A nanobody against staphylobilin-producing heme oxygenase

The starting design is a nanobody that rests its three CDR loops on a largely helical surface of staphylobilin-producing heme oxygenase, with CDR3 reaching the neighbouring strands.

Target sequence: MFVNIVQFPPVRKGKDEEFTKWFTWSNAVYEKFDGFISRRLLKPTRGKKNYAAIVEHESEETFMAMHLSDERQTAWEKVEPLLDGSPTPGFYEVIITSENK

Starting nanobody: EVQLVESGGGLVQPGGSLRLSCAASGFIFSLWTMSWVRQAPGKGLEWVATINKKGTSTDYVDSVKGRFTISRDNAKKSLYLQMNSLRAEDTAVYYCAKIDKPFNIIASRGQGTLVTVSS

Predicted structure:
């Protein structure tokens, strides 16, 4: 399982609602791609207003096909004006998972 | 299939000029930030220039400012690099690159075109 963790830059003043609406809307773009598992928006509980996202895919190949698509690029362009900077990505493979009861 | 095909490289004397071209296909060219990157013999990749999707904003590595001009023609799905006042240190393979803007990484690049600046 491939995981992308994104640290967003600060959302521009007064734009938090627009940003969260964008995230909700853009889930439909991500969900249509083969290999998509889940996508989550994380709000910080302390400190600055820096959101994060977690995206899970079946493999790196399926993630990159989605991420590097024209459809994903179009979705990104809608949010870019709401952000004060660029995101910082991390790319991971799951190697250990806890057992379910 | 994404394709980026660079052309226009060659042998040129110091002080000379070359114009590089990149033909793009297999994606919506006008949606993407584009860059030129280069690799000198025995060195890693060096970013050279970037142009935004509309062609209204450009940026350059300091060593080429005032000598190189990046441009694009979205109707022709083409990226260009005008290189003037060439120096020996500009010798490299030049690559056209499609840039993933949220993560600012190379999404695709071509096979490159060789520029040799030599007396």
């Amino acid at each position: 399982m491939f995981v992308n963790i994104v640290q967003f830059p600060p959302v521009r003043k007064g734009k938090d609602e627009e940003f969260t609406k964008w995230f909700t809307w853009s889930n439909a773009v991500y969900e249509k791609f083969d290999g998509f598992i889940s996508r989550r928006l994380l709000k910080p509980t302390r400190g600055k207003k820096n959101y994060a996202a977690i995206v899970e895919h079946e493999s790196e190949e399926t993630f990159m096909a989605m991420h590097l698509s024209d459809e994903r690029q179009t979705a990104w362009e809608k949010v870019e004006p709401l952000l004060d900077g660029s995101p910082t990505p991390g790319f991971y493979e799951v190697i250990i998972t806890s057992e379910n009861k | 299939e994404v394709q980026l095909v660079e052309s226009g490289g060659g042998l040129v004397q110091p002080g000379g000029s070359l114009r590089l071209s990149c033909a793009a296909s297999g994606f919506i060219f006008s949606l993407w930030t584009m860059s030129w990157v280069r690799q000198a013999p025995g060195k890693g990749l060096e970013w050279v220039a970037t142009i935004n999707k509309k062609g209204t904003s450009t940026d350059y590595v300091d060593s080429v400012k005032g000598r190189f001009t990046i441009s694009r023609d979205n109707a022709k799905k083409s990226l260009y690099l005008q290189m003037n006042s060439l120096r020996a240190e500009d010798t490299a393979v030049y690559y056209c690159a499609k840039i993933d803007k949220p993560f600012n990484i190379i999404a695709s690049r071509g096979q490159g075109t060789l520029v040799t600046v030599s007396s």

Numbering runs sequentially along each chain and follows no antibody scheme. The binder's I28, L31 and W32 in CDR1 gather around target D70 and Q73, while K53 in CDR2 pairs with target E77. In CDR3, D100, P102 and A107 lie against helical residues, and F103 spans helix and strands. All structures and changes in binding described here come from computation, and none has been measured. Each design is made from, and compared with, the best so far, called the template.

The first design mutates W to Q at position 32, where tryptophan lies against target L68 and Q73 and hydrogen-bonds to D70. Predicted affinity decreases sharply. The variant cannot be placed reliably on the target, which suggests that a polar amide is no substitute for the broad indole ring.

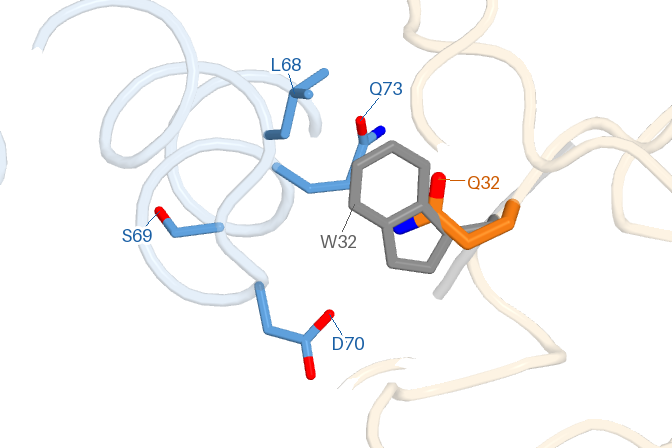
W to Q at position 32 beside target L68, D70 and Q73, with the old side chain gray, the new one orange and target residues blue. In every panel, a dashed line is a polar contact in that particular model; a bond that most other predictions lack is treated as absent in the text.

Next comes F to L at position 103, whose ring touches target N4, V6, H67, P87, P89 and F91. The design ranks about level with the template, which is retained. Leucine keeps target H67, P89 and F91 and adds M64; elsewhere, binder K53 gains a salt bridge to target E80 and binder P102 leaves target W76. A sizeable aliphatic group apparently can stand in for the ring.

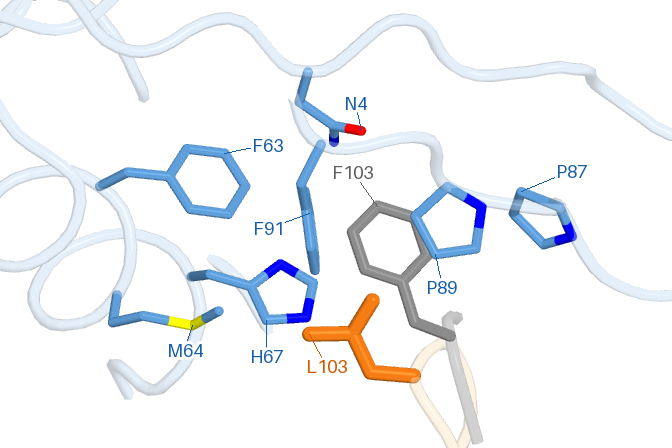
F to L at position 103, with target M64, H67, P89 and F91.

The mutation L to F at position 31 replaces a leucine that touches target D70 and Q73, with a backbone hydrogen bond to the latter. It is predicted to weaken binding. No dependable pose emerges, perhaps because the rigid ring fits poorly against the helix.

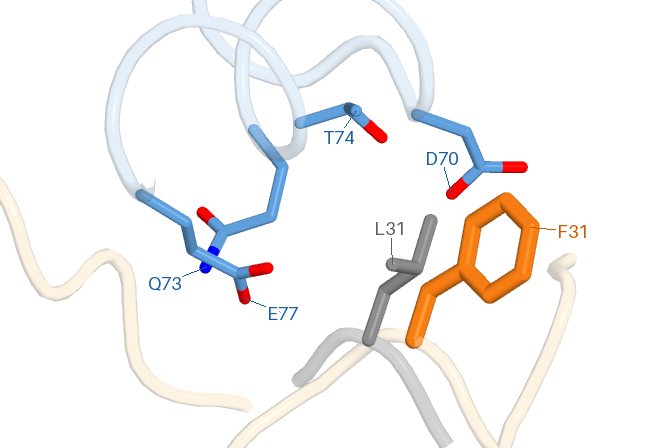
L to F at position 31, with target D70, Q73, T74 and E77.

Another design combines I to L at position 28 with K to F at position 53. The isoleucine contacts target D70, and the lysine forms a salt bridge with target E77. The pair ranks lower, and its placement is uncertain. Losing the charge pair is a plausible cause, although neither mutation is tested alone.

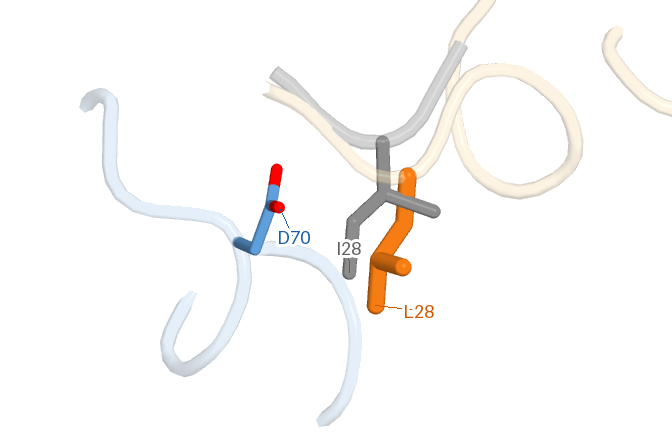
I to L at position 28, with target D70.

With F to V at position 103, valine replaces the ring lying between target H67 and the strands. This design is inferior by the score and has no reliable pose. Valine, shorter than leucine and branched near the backbone, may fail to reach across this space.

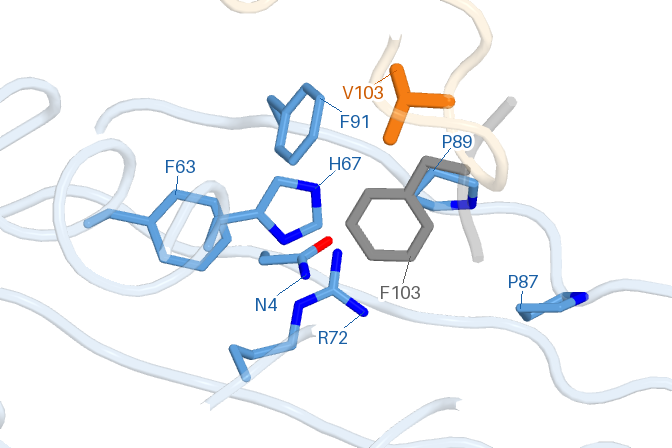
F to V at position 103, with target N4, H67, P89 and F91.

The mutations L to S at position 31 and P to L at position 102 come together, altering residues that touch target D70 and Q73, and target W76, respectively. Predicted affinity increases, and this design becomes the template. Serine keeps only the backbone hydrogen bond to Q73, while the new leucine meets target H67, W76 and P87. Binder F103 trades target P87 for F63, and binder K53 stops packing against target E77. The wider nonpolar contact at position 102 may outweigh what is lost at 31.

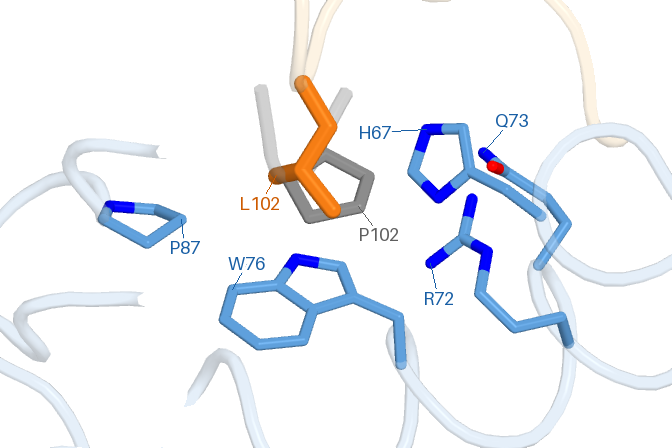
P to L at position 102, with target H67, W76 and P87.

On this template, L to G at position 102 replaces the side chain touching target H67, W76 and P87. The design ranks far lower and adopts no convincing pose. Glycine offers no side chain to pack and probably loosens CDR3 as well.

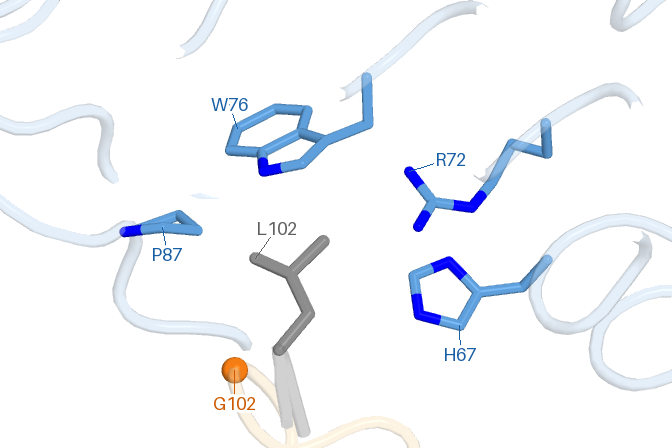
L to G at position 102, with target H67, R72, W76 and P87.

The next design pairs G to Q at position 26, which has no stable target contact, with W to M at position 32, which engages target L68, D70 and Q73. Binding is predicted to weaken greatly, and the pose is unresolved. Methionine lacks the indole's flat face and hydrogen-bond donor, a likely cost, though position 26 may contribute.

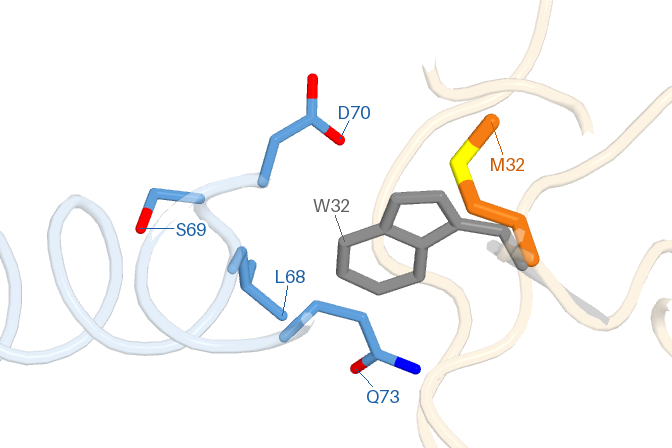
W to M at position 32, overlaid on the template's pose, with target L68, D70 and Q73.

The mutation S to L at position 31 restores the original residue where serine makes only a backbone hydrogen bond to target Q73. The result is superior by the score and becomes the template, differing from the start only by L102. Leucine keeps that bond and again touches target D70, although a salt bridge between binder D100 and target R72 disappears. The earlier gain therefore seems to belong to position 102.

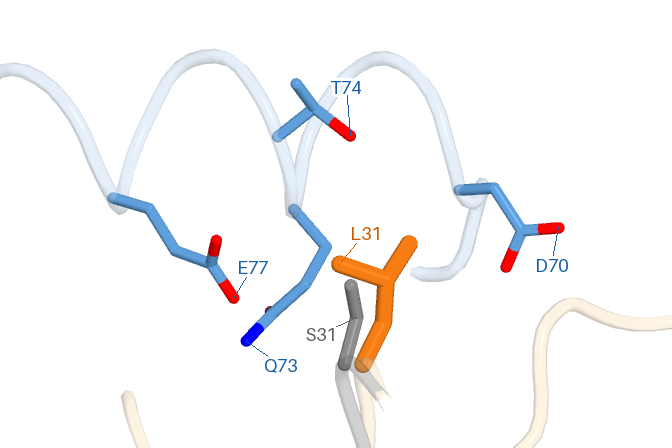
S to L at position 31, with target D70, Q73, T74 and E77.

A further design joins K to D at position 54, which makes no lasting target contact, with L to S at position 102, which rests on target H67, W76 and P87. It ranks higher, and both mutations are carried forward. Serine stays against W76 and hydrogen-bonds to target R72, which also regains its salt bridge with binder D100. This polar network may suit the arginine better than leucine does. Binder D54 makes no steady contact either, but a longer-range effect of the charge reversal cannot be excluded.

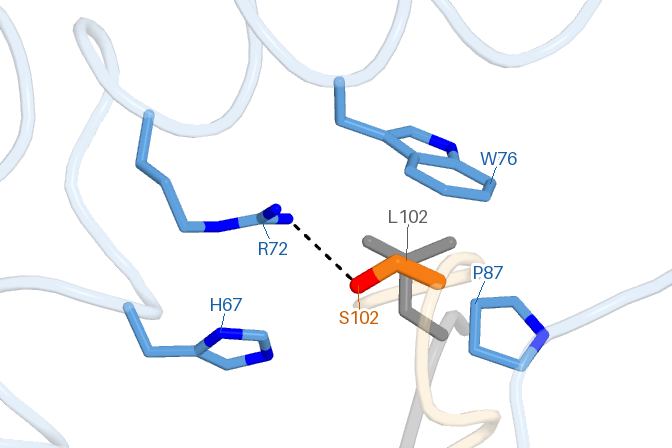
L to S at position 102, with target H67, R72, W76 and P87.

The mutation W to N at position 32 replaces a ring that now touches target L68, S69 and Q73 and hydrogen-bonds to D70. Predicted affinity decreases steeply, with no trustworthy placement. Asparagine is presumably too small to cover this surface.

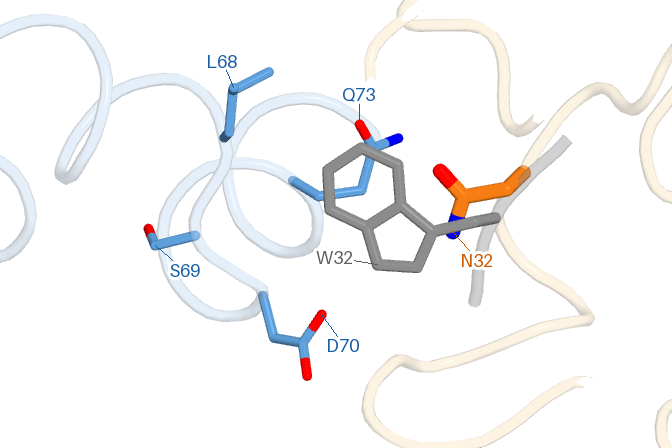
W to N at position 32, with target L68, S69, D70 and Q73.

Next is F to T at position 103, where the ring contacts target N4, V6, F63, H67, P89 and F91. The design is far inferior by the score. Threonine retains only H67 and P89, and binder D100 no longer packs against H67. A small polar side chain probably leaves this largely hydrophobic site underfilled.

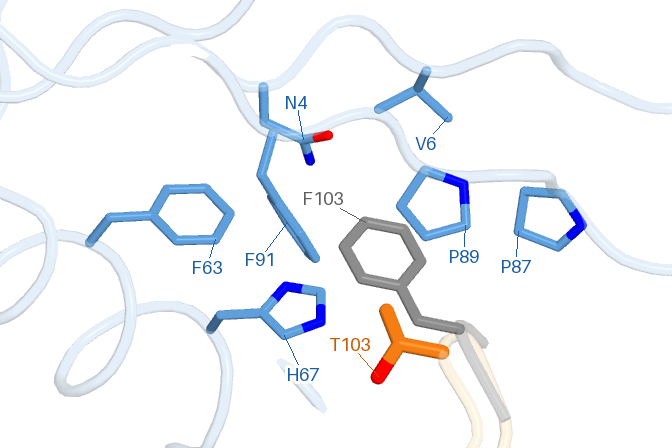
F to T at position 103, with target V6, F63, H67, P89 and F91.

The mutation D to S at position 100 alters a residue that touches target H67 and L68, hydrogen-bonds to H67 and pairs with R72. It is predicted to weaken binding greatly. Serine preserves only the hydrogen bond; binder I105 gains contact with target M64, while binder L31 loses its backbone bond to target Q73. The aspartate's charge and packing thus appear to matter beyond its bond to histidine.

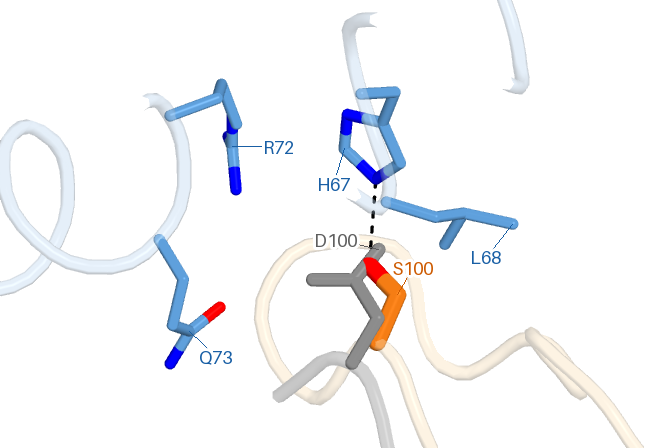
D to S at position 100, with target H67, L68, R72 and Q73.

In another design, F to D at position 27, which only grazes target D70, accompanies S to I at position 102, which engages target R72 and W76. The combination ranks far lower. Isoleucine touches target H67, W76 and P87 but gives up the bond to R72, and the new aspartate has no stable contact. Binder K53 and K98 gain salt bridges to target E80 and D70, respectively. In CDR1, I28 loses its backbone bond to target D70, L31 moves from target D70 to E77, and W32 leaves target L68. Since the similar leucine is tolerated at 102, removing F27 may have unsettled CDR1, but the two effects cannot be separated.

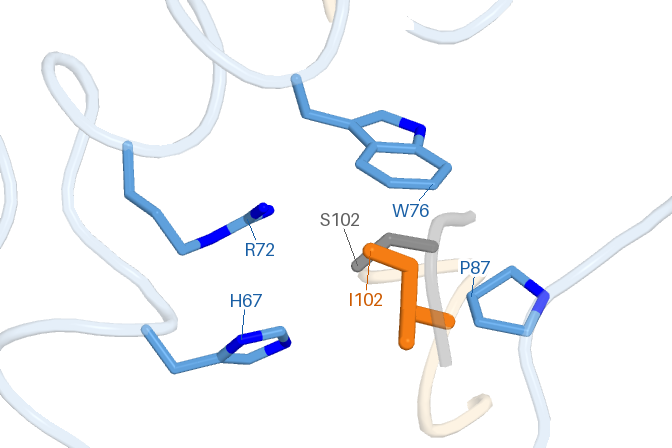
S to I at position 102, with target H67, R72, W76 and P87.

The mutations L to K at position 31 and D to F at position 100 replace the leucine on target D70 and Q73 and the aspartate on target H67, L68 and R72. Predicted affinity decreases greatly, leaving no well-defined pose. Phenylalanine cannot pair with the arginine, which may explain the loss, though the lysine could share responsibility.

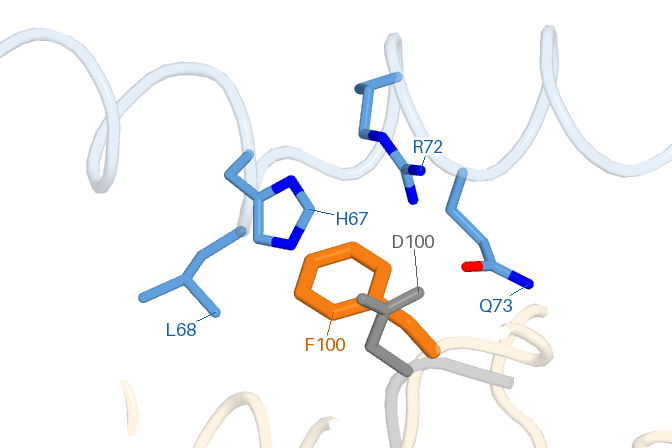
D to F at position 100, with target H67, L68, R72 and Q73.

A design with K to Y at position 53 and A to M at position 107 changes the partners of target E77 and L68, respectively. It is far inferior by the score, and its position on the target is uncertain. A lost salt bridge, crowding at L68, or both could be responsible.

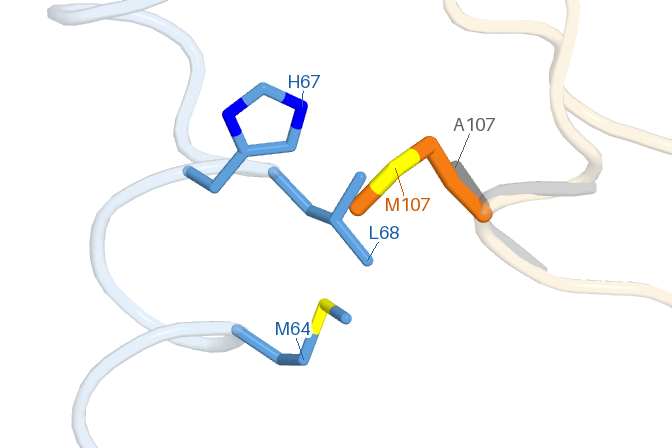
A to M at position 107, overlaid on the template's pose, with target M64, H67 and L68.

The best design overall differs from the start by K to D at position 54 and P to S at position 102. It ranks far higher than the starting nanobody, and its interface is predicted with confidence.

Final nanobody: EVQLVESGGGLVQPGGSLRLSCAASGFIFSLWTMSWVRQAPGKGLEWVATINKDGTSTDYVDSVKGRFTISRDNAKKSLYLQMNSLRAEDTAVYYCAKIDKSFNIIASRGQGTLVTVSS

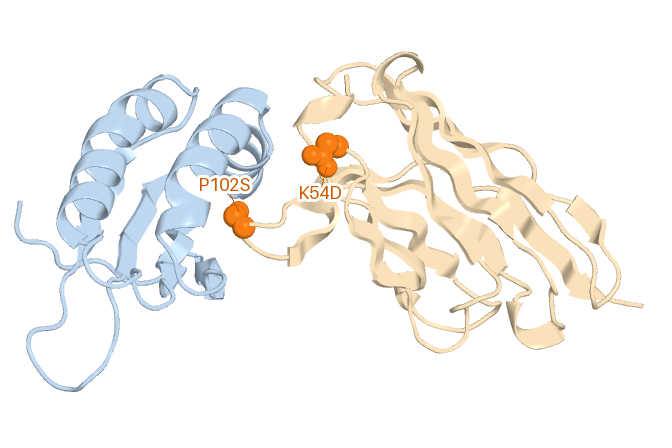
The final complex, with the target pale blue, the binder pale orange and the mutated side chains D54 and S102 as orange spheres.

The predictions favor a binder with large hydrophobic anchors and a polar network around target R72. Tryptophan suits position 32, against target L68, D70 and Q73, and position 103 calls for a bulky nonpolar group near target H67, P89 and F91, with leucine about equal to phenylalanine in the starting design. Aspartate at 100 and serine at 102, the latter tested alongside D54, engage the arginine, while leucine is the preferred residue tried at 31. Keeping binder F27, I28, K53 and A107 looks prudent, though that evidence comes only from paired mutations. The predictions disfavor smaller replacements for W32, short side chains at 103, glycine at 102, phenylalanine at 31 and loss of the negative charge at 100.